Researcher: The target is an archaeal SCP2 domain-containing protein: MPKLFSEEWVKEYMRLLNESEEYEQAAKDWEGDFLFVVEPDEGLTEPMYIYLDLYHGKARDGYMVKDPSQVNAAFEFRGKYSNWKKLLNGEIDPIKGLVTGKFKLRGNMAKVMRYAKAAKALVEVAQKVETELPE

The starting nanobody is: QLQLVESGGGLVQAGGSMRLSCAASGTIIGFITGWHRQAPGKQRELVARILGDVTYYDDSVKGRFTISRDNTKNTVYLQMNSLKVEDTAVYYCAAIDPNDEDAGASKTYWGQGTQVTVSS

Here is the predicted structure of the unmutated complex.
């Protein structure tokens, strides 16, 4: 099983996402790439950065980023590692995460809100990745 | 430069109700909007937030307060029911712009505050 937020994890996530009919329908008109930022806290000492190129209900590319200054994504979705674990185990959803301040979005919030169903589907696919979690 | 102006505060007896309004100088679509309060001698604390249809409430106000907003009027509301003396505070409207060009990051806009006083 891949470790959470490894290169292998990202590749498996993309495979599952590109098979998801729910995501494809909810995101059929979406155009915009993302940088996902996992900030250090309990259990993580260095930040992690994941890039996804999301386009018309598919992920065209995805990988771990070592130097985020080399990426100019349309959106950034940022939160502490402990909150990412809660998101991936279903304790919070991404919009609730924004409202409570557990996650922050850089980018066009109004566009993201029009695609809230797609955002939920993205997280639900991530929950299906067979994952080795630290601790 | 979004400006926020609160209204609707005043004196109310415990058990009573009050509705606060916050008029924004421009569109609030794309903003996380909400209310904070600051009681005498205390730090400002979050009361409620709204984004789209999703709301958040501090535990001390759940079931008594309702946040809403009207995007066509660029106005955020806080309906306060079953008011308690401990709800006495200055209430501040807040709007968070996650894409503020001046800051290069998120920025919070604040209103001037409106006093709510709950007497026993």
């Amino acid at each position: 099983m891949p470790k959470l937020f490894s290169e292998e994890w990202v590749k498996e996530y993309m495979r599952l996402l590109n098979e998801s009919e729910e995501y494809e329908q909810a995101a059929k008109d979406w155009e915009g790439d993302f940088l996902f930022v996992v900030e250090p806290d309990e259990g993580l000492t260095e930040p992690m950065y994941i890039y996804l190129d999301l386009y018309h209900g598919k992920a065209r590319d995805g990988y771990m980023v070592k130097d985020p200054s080399q990426v100019n994504a349309a959106f950034e979705f940022r939160g502490k590692y402990s909150n990412w674990k809660k998101l991936l185990n279903g304790e919070i959803d991404p919009i609730k995460g924004l409202v409570t301040g557990k996650f922050k979005l850089r980018g066009n919030m109004a566009k993201v809100m029009r695609y809230a169903k797609a955002a939920k589907a993205l997280v639900e696919v991530a929950q299906k990745v067979e994952t080795e979690l630290p601790e | 430069q979004l400006q926020l102006v609160e209204s609707g505060g005043g004196l109310v007896q415990a058990g009573g109700s009050m509705r606060l309004s916050c008029a924004a100088s421009g569109t609030i679509i794309g903003f996380i909007t909400g209310w904070h309060r600051q009681a005498p001698g205390k730090q400002r604390e979050l009361v409620a937030r709204i984004l789209g249809d999703v709301t958040y409430y501090d535990d001390s106000v759940k079931g008594r307060f309702t946040i809403s907003r009207d995007n066509t009027k660029n106005t955020v509301y806080l309906q306060m029911n079953s008011l308690k003396v401990e709800d006495t505070a200055v209430y501040y409207c807040a709007a968070i712009d996650p894409n503020d060009e001046d800051a290069g990051a998120s920025k919070t806009y604040w209103g001037q505050g409106t006093q709510v006083t709950v007497s026993s």

Modeller: All structures and effects of sequence changes here are inferred from computation, not measured.

Researcher: Numbering sequentially along each chain, the first mutant is G to L at binder position 52, in CDR2, where glycine grazes target M113. Does it improve or worsen binding?

Modeller: It worsens predicted binding, so the start remains the incumbent. No reliable pose emerges. Perhaps leucine lacks room, or the loop needs glycine's flexibility.

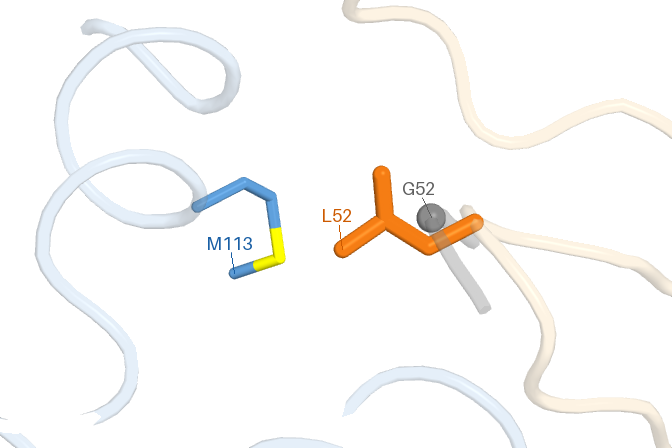
G to L at position 52 near target M113, with the old residue gray, the new one orange and target residues blue. Only one of the repeated predictions is pictured each time, with dashes for its possible hydrogen bonds; the text counts only contacts that most of the models share.

Researcher: Binder L51, in CDR2, rests against target L98, V99, M109 and M113. Does L to W at position 51 reduce affinity?

Modeller: Yes, predicted affinity decreases, and L51 stays. The mutant's placement is uncertain, but tryptophan may be too bulky for this hydrophobic patch.

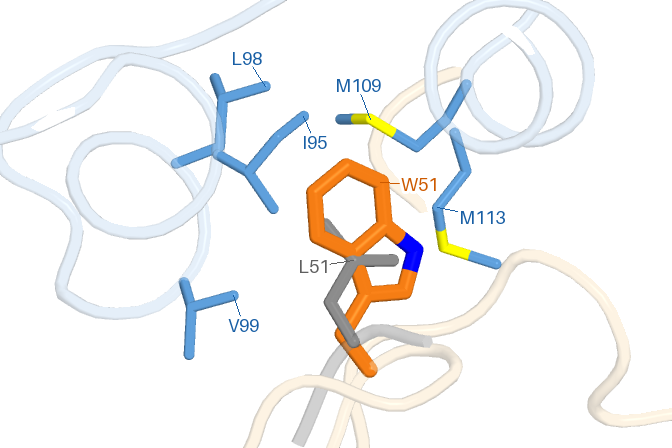
L to W at position 51, with target I95, L98, V99, M109 and M113.

Researcher: Binder T55 hydrogen-bonds through its backbone to target K96. Is T to I at position 55 bad news for binding?

Modeller: Yes, the prediction is unfavorable, so threonine stays. There is no dependable pose, and the old contact doesn't explain the result, since isoleucine has the same backbone.

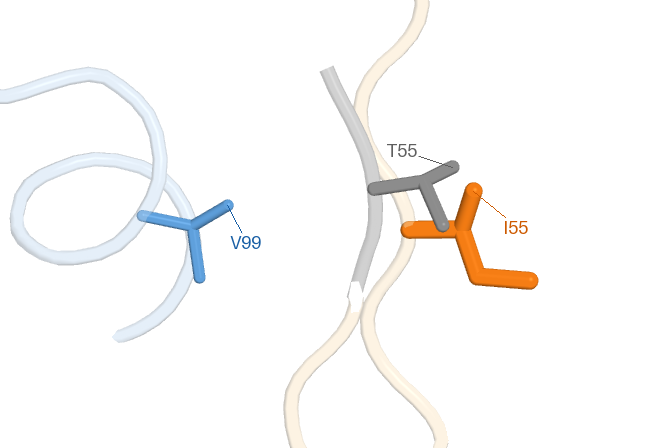
T to I at position 55, with target V99.

Researcher: In CDR1, binder I29 just brushes target A110. Does I to T at position 29 improve affinity?

Modeller: No, computed affinity drops, and the incumbent holds. The new contacts are uncertain, though a smaller, more polar residue may give the loop less hydrophobic support.

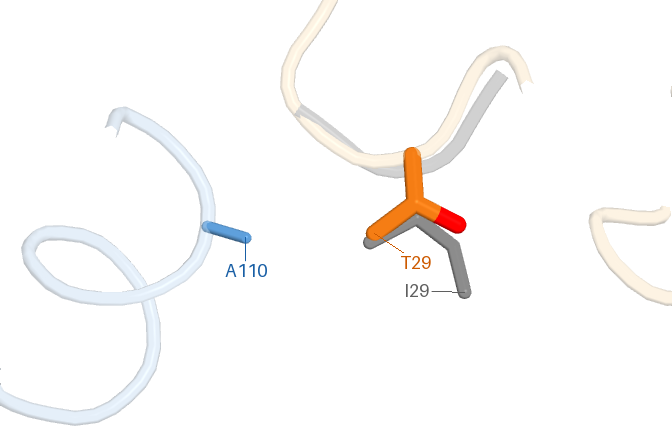
I to T at position 29, with target A110.

Researcher: How does L to Y at position 51 affect recognition, given that leucine's contacts with target L98, V99, M109 and M113?

Modeller: Modelled recognition suffers, so leucine is retained. No convincing complex appears. Like tryptophan, tyrosine may be too large and rigid here, and burying its hydroxyl could add a cost.

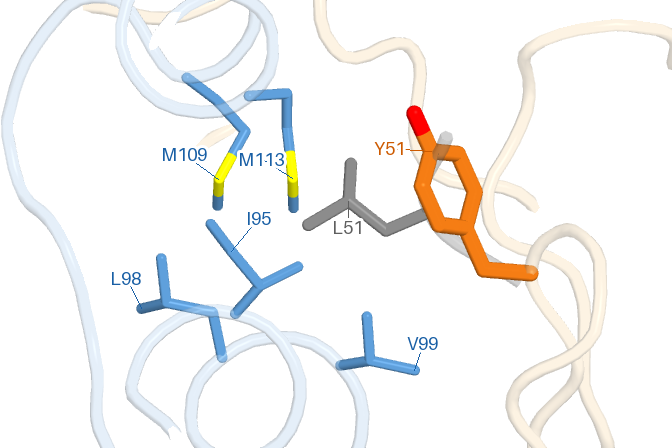
L to Y at position 51, with target I95, L98, V99, M109 and M113.

Researcher: On that same hydrophobic patch, does L to I at position 51 improve or worsen binding?

Modeller: It is predicted to worsen it, leaving the incumbent in place. The pose is unresolved. Isoleucine matches leucine's size but branches nearer the backbone, suggesting that shape matters as well as bulk.

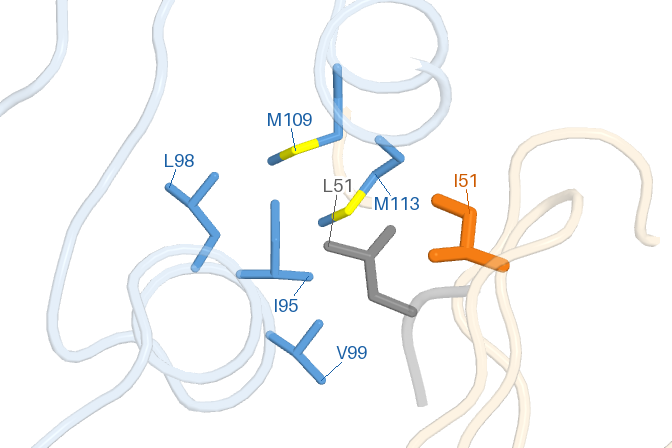
L to I at position 51, with target I95, L98, V99, M109 and M113.

Researcher: Binder G30, in CDR1, lightly touches target M109 and A110. Does G to Y at position 30 reduce affinity?

Modeller: Yes, expected affinity decreases, and glycine stays. Without a trustworthy pose, I can only suggest that the ring crowds the target helix or distorts the loop.

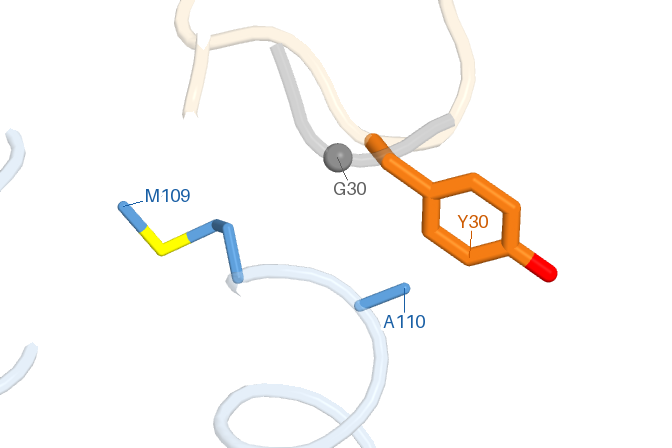
G to Y at position 30, with target M109 and A110.

Researcher: Is I to Q at position 29, where isoleucine skims target A110, bad news for binding?

Modeller: Yes, it's bad news for predicted binding, so I29 remains. The binder cannot be placed reliably. Both threonine and glutamine fall short, which hints that hydrophobic character matters here despite the marginal contact.

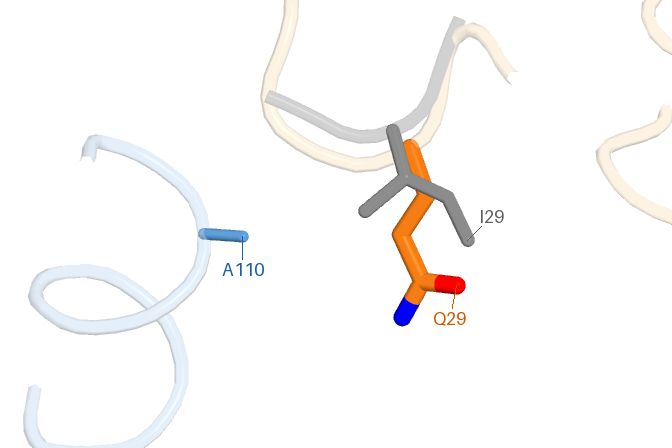
I to Q at position 29, with target A110.

Researcher: Does G to I at position 30 improve affinity over glycine, with its faint contact with target M109 and A110?

Modeller: No, modelled affinity drops, and the incumbent stands. The arrangement is again uncertain. Taken with tyrosine, this suggests tight space or a backbone shape that favors glycine.

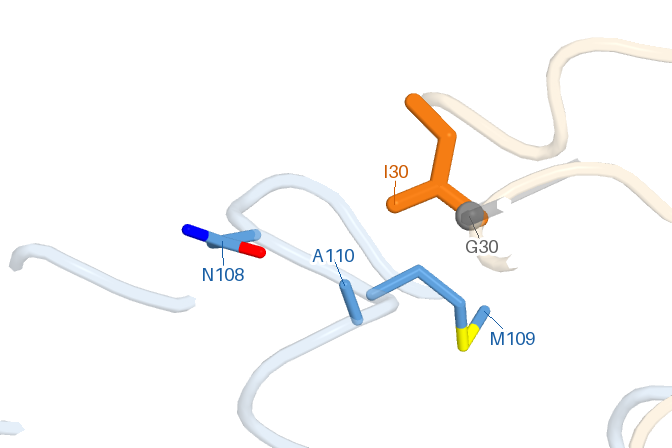
G to I at position 30, with target N108, M109 and A110.

Researcher: Binder I32, also in CDR1, leans on target M109. What does I to V at position 32 do to recognition?

Modeller: Recognition is predicted to suffer, so isoleucine is kept. No clear binding geometry results. Valine is one carbon smaller and may reach the hydrophobic surface less well.

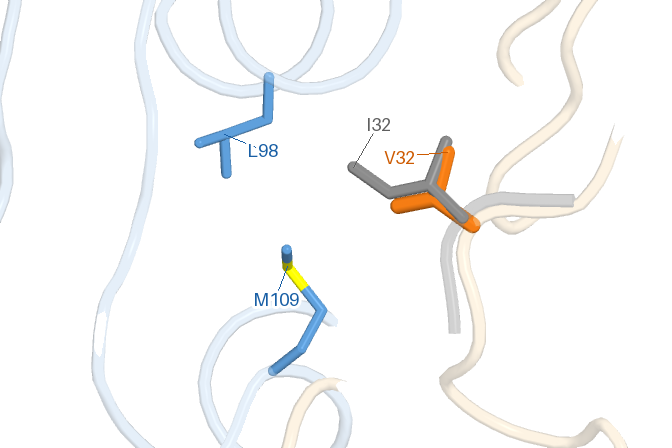
I to V at position 32, with target L98 and M109.

Researcher: In CDR3, binder N99 sits against G107 in a target loop. Does N to D at position 99 improve or worsen binding?

Modeller: It greatly improves predicted binding, and this mutant becomes the incumbent. D99 keeps the contact with target G107, hydrogen-bonds to its backbone and also meets target R106. The carboxylate is a strong hydrogen-bond acceptor, which probably helps anchor CDR3. Its negative charge may also suit the nearby arginine, although no salt bridge is modelled.

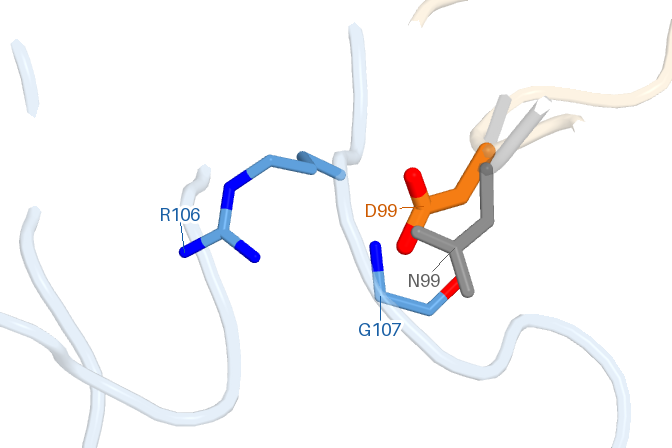
N to D at position 99, with target R106 and G107.

Researcher: With D99 in place, binder G52 still only grazes target M113. Does G to L at position 52 reduce affinity in this background?

Modeller: Yes, predicted affinity falls sharply against the incumbent, which keeps G52. No credible pose remains. Leucine loses in both backgrounds, so the problem is probably local crowding or loop strain.

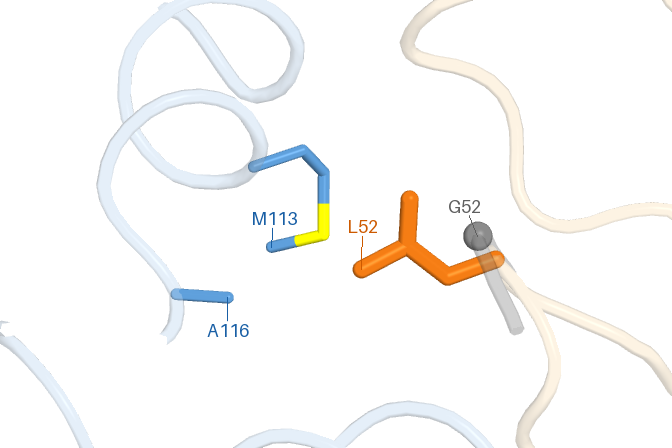
G to L at position 52, with target M113 and A116.

Researcher: Binder P98, in CDR3, lies against target M109. Is P to Q at position 98 bad news for binding?

Modeller: No, it's good news in the prediction, and Q98 joins D99 in the incumbent. Glutamine contacts target K104 and hydrogen-bonds to the backbone of L105. Its flexible, amide-tipped side chain likely suits this target strand by offering polar pairing that proline's ring cannot.

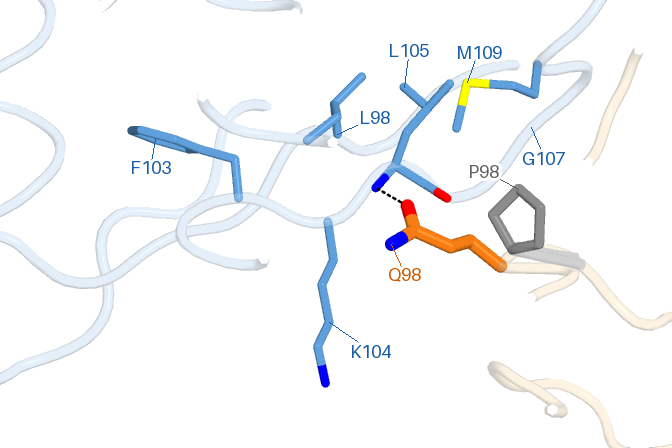
P to Q at position 98, with target residues including K104, L105 and M109.

Researcher: Does Q to H at position 98 improve affinity over that glutamine, which touches target K104 and bonds to L105?

Modeller: No, computed affinity drops, so Q98 stays. Histidine still bonds to the target's L105 backbone, but rests on M109 instead of K104, and binder D99 loses its hydrogen bond to target G107. The stiffer ring may shift the loop at its neighbor's expense.

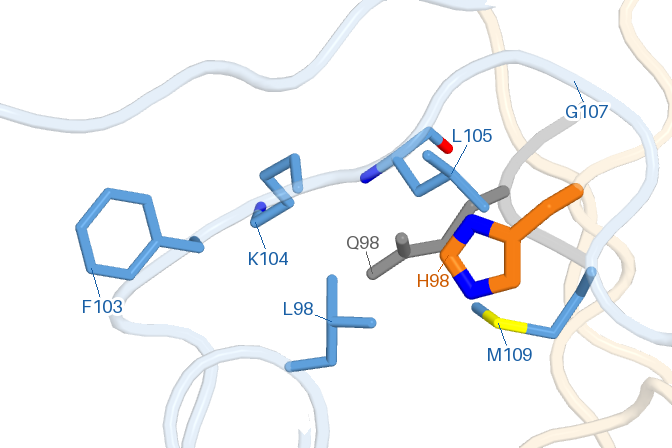
Q to H at position 98, with target residues including K104, L105, G107 and M109.

Researcher: In CDR2, binder Y56 presses against target T100. How does Y to D at position 56 affect recognition?

Modeller: Predicted recognition improves, and D56 enters the incumbent. Aspartate still contacts target T100. Binder R49 now also touches T100 and hydrogen-bonds to its backbone, while binder I32 trades target L98 for V99. Binder V54 loses its packing against target V99, as does binder D99 against target G107, though that hydrogen bond persists. The smaller, negative side chain may make room for R49 or help orient it.

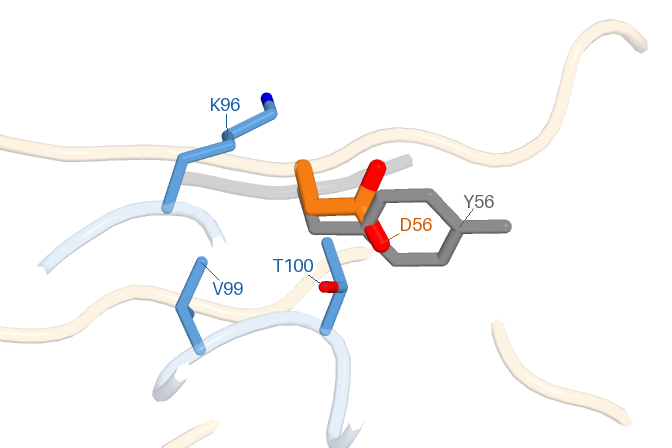
Y to D at position 56, with target K96, V99 and T100.

Researcher: Which design ranks best overall?

Modeller: The one combining Y to D at position 56, P to Q at position 98 and N to D at position 99. It ranks far above the start, with a confidently predicted interface. Its sequence is: QLQLVESGGGLVQAGGSMRLSCAASGTIIGFITGWHRQAPGKQRELVARILGDVTDYDDSVKGRFTISRDNTKNTVYLQMNSLKVEDTAVYYCAAIDQDDEDAGASKTYWGQGTQVTVSS

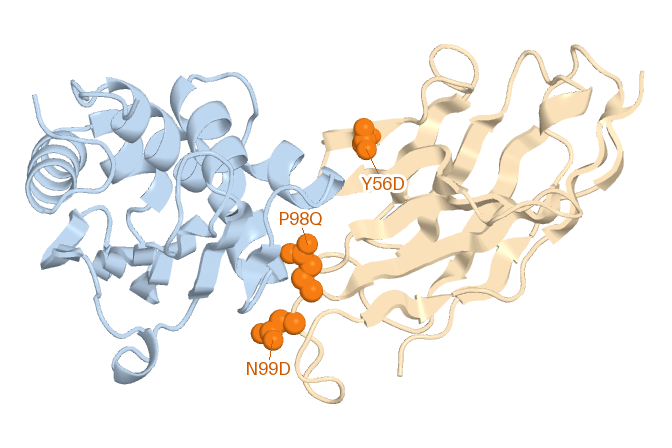
The final complex, with the target pale blue, the binder pale orange and side chains that differ from the start as orange spheres.

Researcher: What does this target want from a binder?

Modeller: The predictions favor well-fitted aliphatic side chains on the target's helical patch. Binder L51 is central, meeting target I95, L98, V99, M109 and M113. Around it, binder I32 covers target V99, binder V54 meets target I95 and K96, and binder I29 reaches target A110.

They also favor hydrogen bonds to the target's backbone. In CDR3, that means aspartate at 99 for target G107 and glutamine at 98 for target L105. In CDR2, R49 bonds to target V99 and T100, apparently helped by a small acidic residue at 56, while the backbone of T55 holds target K96. No mutant varies R49 or V54, so their roles rest on modelled contacts alone.

The binder replacements to avoid, on these predictions, are aromatics or isoleucine at 51, bulky residues in place of G30 and G52, polar residues at 29, valine at 32, isoleucine at 55 and histidine at 98.